An asparagine on one of the target's helices stands out at this site, a polar side chain that hydrogen-bonds to the binder's CDR3 loop beside a patch of leucine and isoleucine. The target is a DUF3139 domain-containing protein from Bacillaceae, and the binder is a nanobody. Every structure and outcome here reflects a computational view of the interface, with nothing measured at the bench.

Target sequence: MKKKVVKILLVMSVGMNAYWLVKHYAFDRMYDPDEKEQIILNEMIQRTIESKDYQEIAKTKDIKAIESSMDKNKGGRYPYYFNVSVRTTEGTYLFGCSDEQCTDIEKYGETYSIYQDEKPRLPLE

Starting nanobody: QVQLQESGGGLVQAGSSLRLACAATGSSFIINIMGWYRQAPGKQRGMVAIISSSGRTTYADSVKGRFTISRDNAKNTVYLQMNSLKPEDTATYYCHALLNRYGSGSVTAYFYWGQGTQVTVSS

Numbering runs sequentially along each chain, without an antibody scheme. All mutations are in the binder, and each mutant is built from and compared with the parent sequence, the best design so far.

## Mutant 1: A109V

A109 in CDR3 rests against target I45 and pairs its backbone with target I66. Our model estimates that A109V greatly diminishes binding, so alanine stays. No reliable pose emerges, but a branched side chain may be too bulky where the backbones meet.

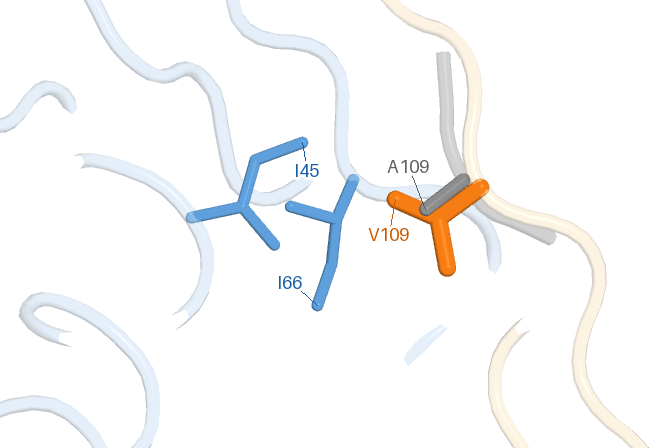
A109V beside target I45 and I66, with the old side chain gray, the new one orange and target residues blue. Only one of the repeated predictions is pictured each time, with dashes for its possible hydrogen bonds; the text follows the consensus of the predictions, so the two can differ.

## Mutant 2: S52T and S104R

S52 in CDR2 grazes target Q46, and S104 in CDR3 grazes target D32. Together, S52T and S104R yield a binder predicted to grip about as firmly as the parent sequence, and neither is kept. T52 leans on target Q46, R104 on target Y31 and binder N32 on target N42, apparently to little net effect.

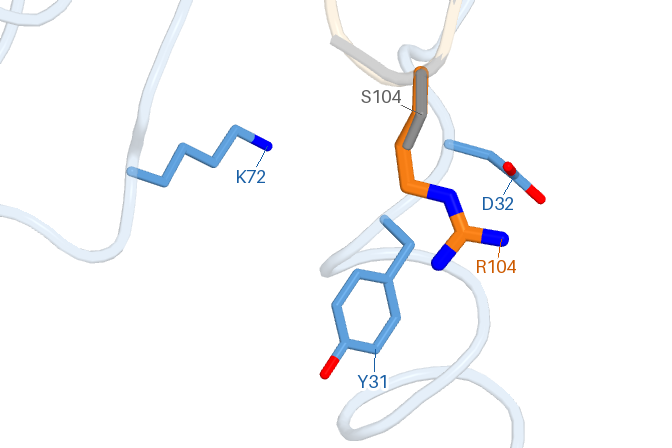
S104R with target Y31, D32 and K72.

## Mutant 3: L98F

L98 in CDR3 only just reaches target I45, I49 and I66. With L98F, the binder is expected to bind less tightly, and the parent sequence stands. The mutant cannot be placed with confidence, so no contacts explain why the ring is unfavorable in this background.

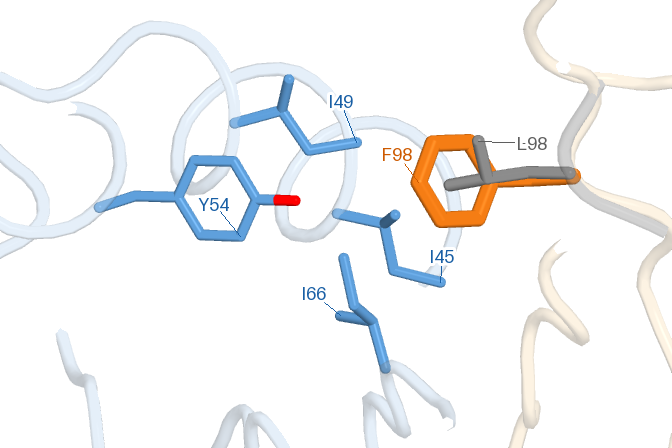
L98F with target I45, I49, Y54 and I66.

## Mutant 4: S52H and F111Y

S52 skims target Q46, while F111 in CDR3 lies against target I63, A65 and I66. Our model estimates that S52H with F111Y weakens binding, so both are dropped. The pose is uncertain. A hydroxyl may suit that nonpolar patch poorly, but the histidine could equally be responsible.

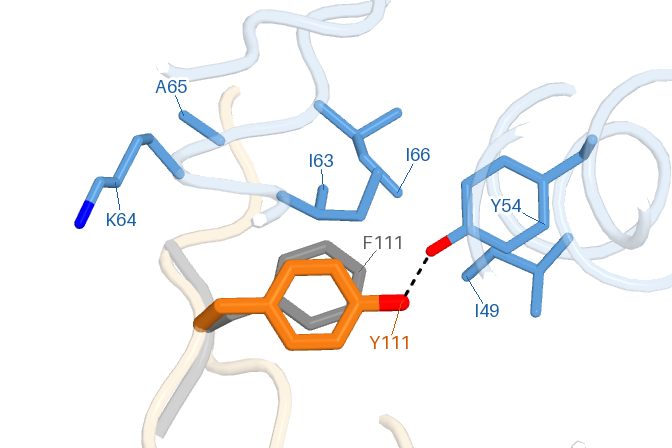
F111Y with target I49, Y54 and I63 through I66.

## Mutant 5: T58S and L99E

T58 in CDR2 touches and hydrogen-bonds to target E50, whereas L99 in CDR3 has no lasting target contact. T58S and L99E yield a binder predicted to grip far more firmly, and both enter the parent sequence.

S58 still touches target E50 without the hydrogen bond, and E99 finds no steady partner. Elsewhere, framework R45 gains a hydrogen bond to the backbone of target K61, and binder F111 meets target K64. The benefit may come from a subtle reseating of the binder, and neither mutation can be credited alone.

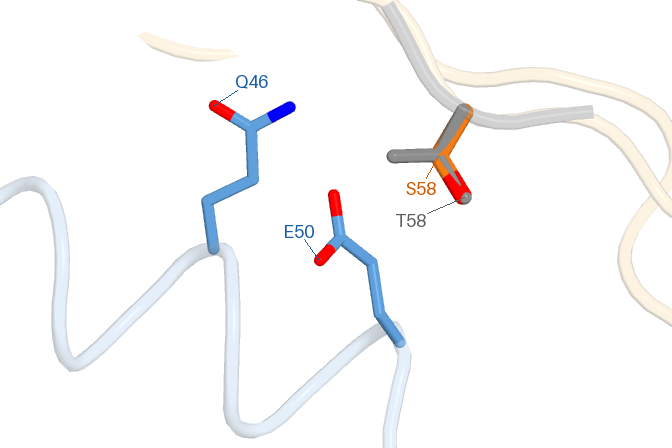
T58S with target Q46 and E50.

## Mutant 6: S104P and F111L

S104 now has no steady target contact, while F111 covers target I63 through I66 and pairs its backbone with target K64. With S104P and F111L, the binder is expected to bind more tightly, so both are carried forward.

L111 preserves those contacts, and P104 brushes target Y31 and D32. Binder L98 settles onto target I49, and binder A109 onto target I45. Proline may stiffen the loop, or the smaller leucine may let its neighbors sit closer.

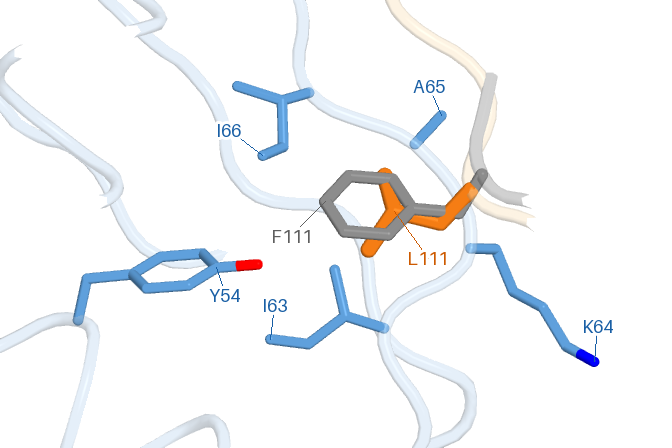
F111L with target Y54 and I63 through I66.

## Mutant 7: I50L

I50 in CDR2 sits against target I49. Our model estimates that I50L leaves binding essentially unchanged, and isoleucine is retained. Leucine makes the same contact, and binder I33 also reaches target I49. Either aliphatic shape seems adequate here.

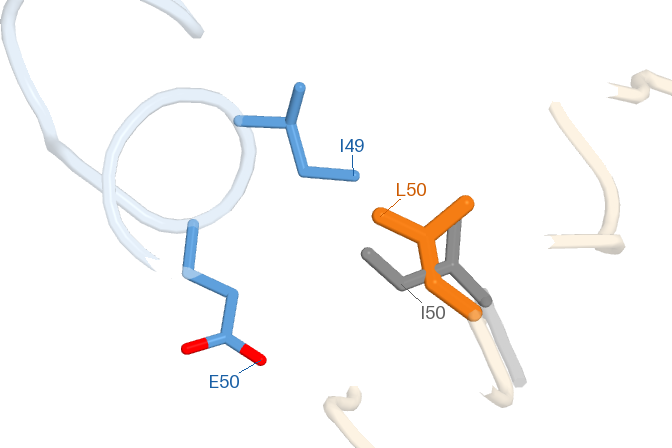
I50L with target I49 and E50.

## Mutant 8: R56Y

R56 in CDR2 lies along target Q46 and forms a salt bridge with target E50. R56Y yields a binder predicted to grip far less firmly, so arginine stays. The nanobody adopts a different pose, with Y56 against target E35 and I39. Losing the long, positively charged side chain plausibly removes something that orients CDR2.

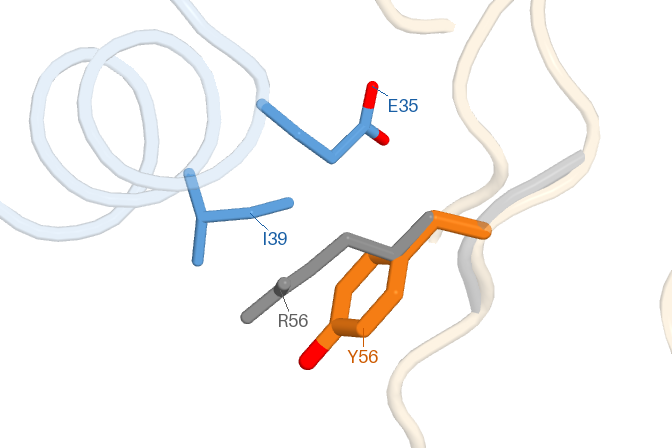
R56Y with target E35 and I39, the old binder laid onto the new pose.

## Mutant 9: L98I

L98 now contacts target I49. With L98I, the binder is expected to bind much less tightly, and the mutation is discarded.

I98 still touches target I49, while binder S106 gains a hydrogen bond to target E67 and binder A109 nestles against target I66. However, framework R45 loses its hydrogen bonds to the target backbone at A58 and K61, and binder Y110 leaves target A65. Branching close to the backbone may shift the loop enough to disturb distant contacts.

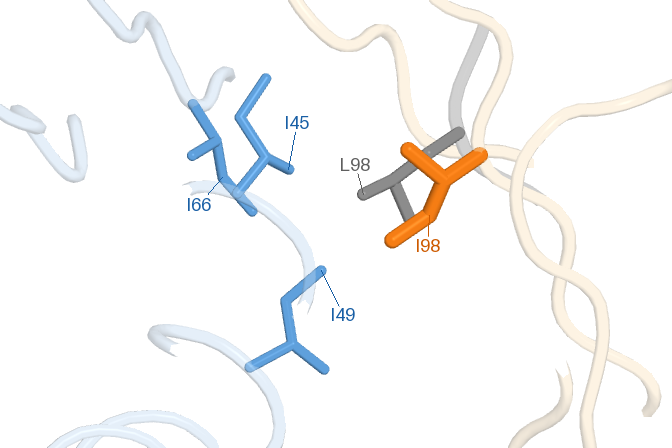
L98I with target I45, I49 and I66.

## Mutant 10: G105V

G105 in CDR3 makes backbone hydrogen bonds with target Y31 and M70. Our model estimates that G105V sharply reduces binding, so glycine remains. V105 loses those bonds and merely skims target Y31, P33, S69 and M70. Glycine probably permits a backbone shape or a close approach that valine cannot match.

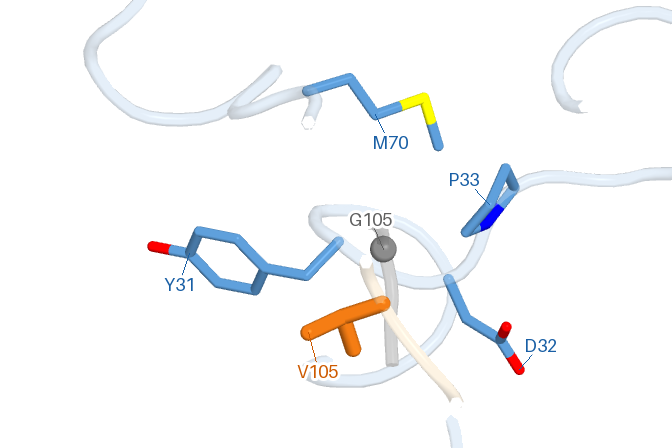
G105V with target Y31, D32, P33 and M70.

## Mutant 11: L98Q and L111F

L98 touches target I49, and L111 spans target I63 through I66, its backbone bonded to target K64. L98Q with the reversion L111F yields a binder predicted to hold far less firmly, and neither is adopted.

The pose changes. Q98 hydrogen-bonds to target Q38 and N42, while F111 lands on target N42, I45 and S68. Glutamine may prefer polar partners to the isoleucine patch, although its effect cannot be separated from that of the reversion.

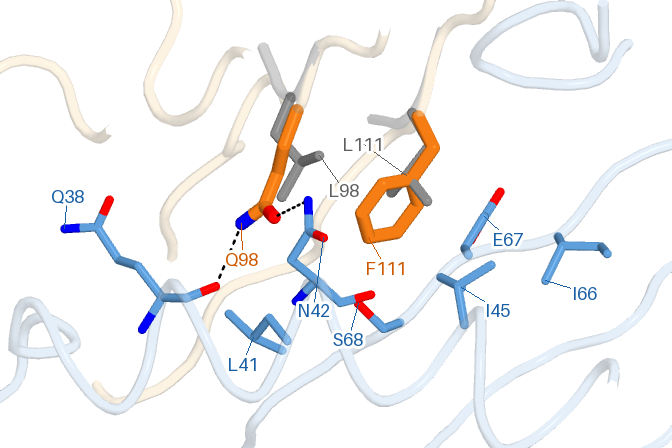
L98Q and L111F with target Q38, N42, I45 and S68, the old binder laid onto the new pose.

## Mutant 12: L98F

L98, resting on target I49, again becomes phenylalanine, now alongside T58S, L99E, S104P and F111L. With L98F, the binder is expected to bind more tightly, and the mutation joins the parent sequence.

F98 bridges target I49 and I66. Binder I33 reaches target I49 and framework Y37 meets target A58, while binder L111 withdraws from target A65 and I66. The same mutation was unfavorable in the starting design, so background matters. Perhaps the smaller residue at binder position 111 leaves room for the ring, though no mutant isolates that link.

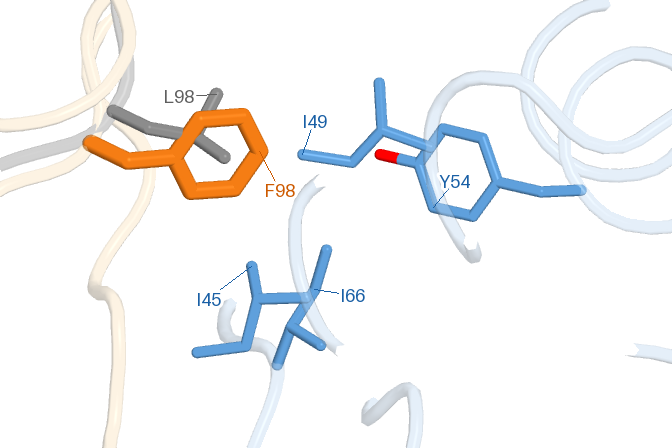
L98F among target I45, I49, Y54 and I66.

## Mutant 13: G103W

G103 in CDR3 lightly brushes target P33. Our model estimates that G103W makes little difference to binding, and it is not kept. Tryptophan finds no lasting target contact, which suggests that it points toward solvent.

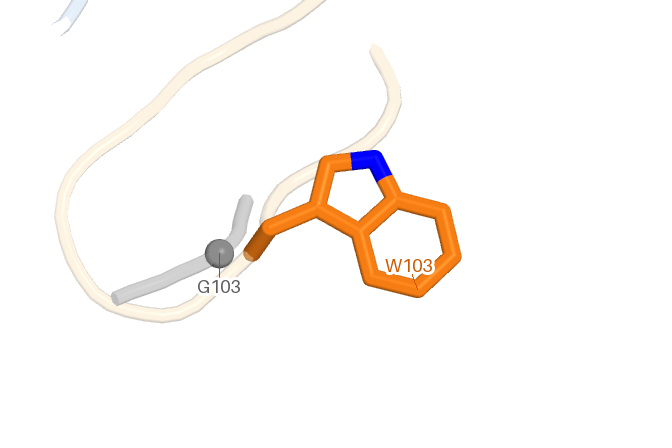
G103W, with no target residue close enough to be drawn.

## Mutant 14: N32P and Y102H

N32 in CDR1 grazes target N42, while Y102 in CDR3 hydrogen-bonds to that asparagine and leans on target Q38. N32P and Y102H yield a binder predicted to grip much less firmly, so the parent sequence is unchanged. No dependable pose is available. Histidine may be too short to replace tyrosine, proline may distort CDR1, or both.

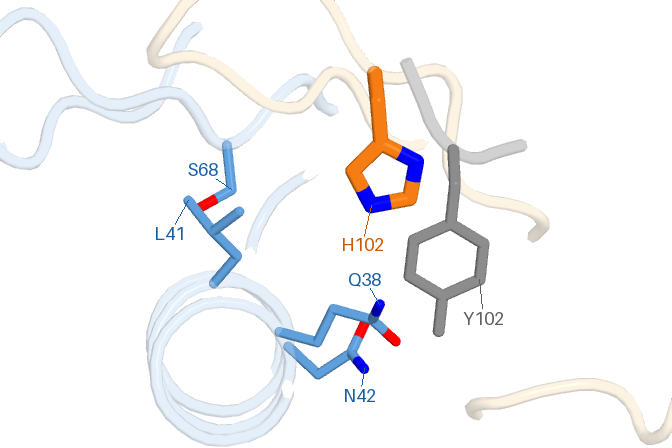
Y102H with target Q38, L41, N42 and S68, the mutant laid onto the earlier design's pose.

## Mutant 15: V107G and L111P

V107 in CDR3 covers target L41 and I45 and pairs its backbone with target S68. L111 touches target I63 and pairs with target K64. With V107G and L111P, the binder is expected to bind less tightly, and both are dropped.

G107 keeps its backbone bond but loses the nonpolar contacts. P111 touches target K64 without a backbone bond, consistent with proline's missing amide hydrogen. Despite some new packing elsewhere, hydrogen bonds from binder N100 to target N42 and binder G105 to target M70 also disappear. Either mutation could be loosening the loop.

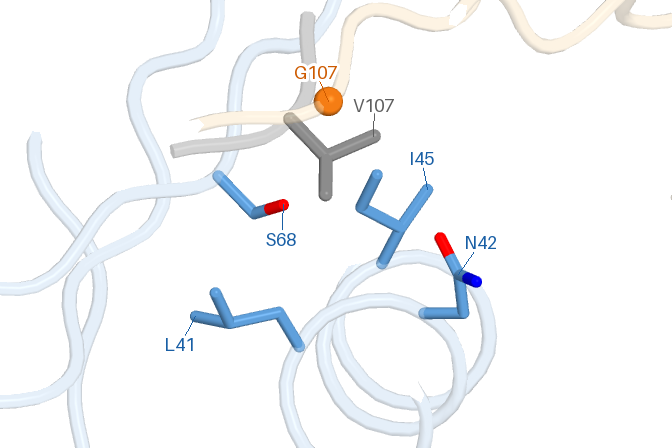
V107G with target L41, N42, I45 and S68.

## The final design

The best design overall is mutant 12, which carries T58S, L98F, L99E, S104P and F111L. It has a confidently modelled interface and is predicted to bind far more tightly than the starting nanobody.

Final sequence: QVQLQESGGGLVQAGSSLRLACAATGSSFIINIMGWYRQAPGKQRGMVAIISSSGRTSYADSVKGRFTISRDNAKNTVYLQMNSLKPEDTATYYCHAFENRYGPGSVTAYLYWGQGTQVTVSS

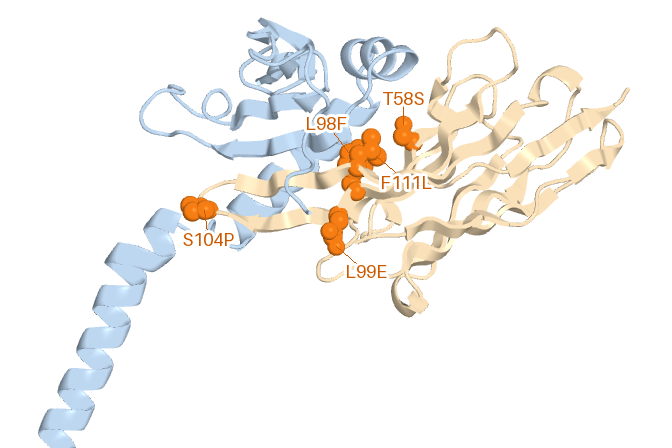
The whole final complex, with the target pale blue, the binder pale orange and side chains that differ from the start as orange spheres.

## What this target wants

The predictions favor a CDR3 that runs along the target's strand, with binder positions 105, 107, 109 and 111 pairing backbone to backbone with target M70, S68, I66 and K64. Glycine suits 105 and alanine suits 109. Valine at 107 and leucine at 111 supply nonpolar contacts, although those positions are only tested in paired mutations.

In the final background, phenylalanine is preferred at binder position 98, spanning target I49 and I66, while binder position 50 accepts isoleucine or leucine. Around this core, the favored design keeps arginine at 56, offers N100 and Y102 to target N42, and bonds framework R45 to the target backbone. S58 and E99 are favored as a pair.

The predictions argue against valine at binder positions 105 or 109, isoleucine at 98 and tyrosine at 56. They also disfavor the pairs S52H with F111Y, L98Q with L111F, N32P with Y102H, and V107G with L111P. Extra bulk at 103 brings no predicted gain.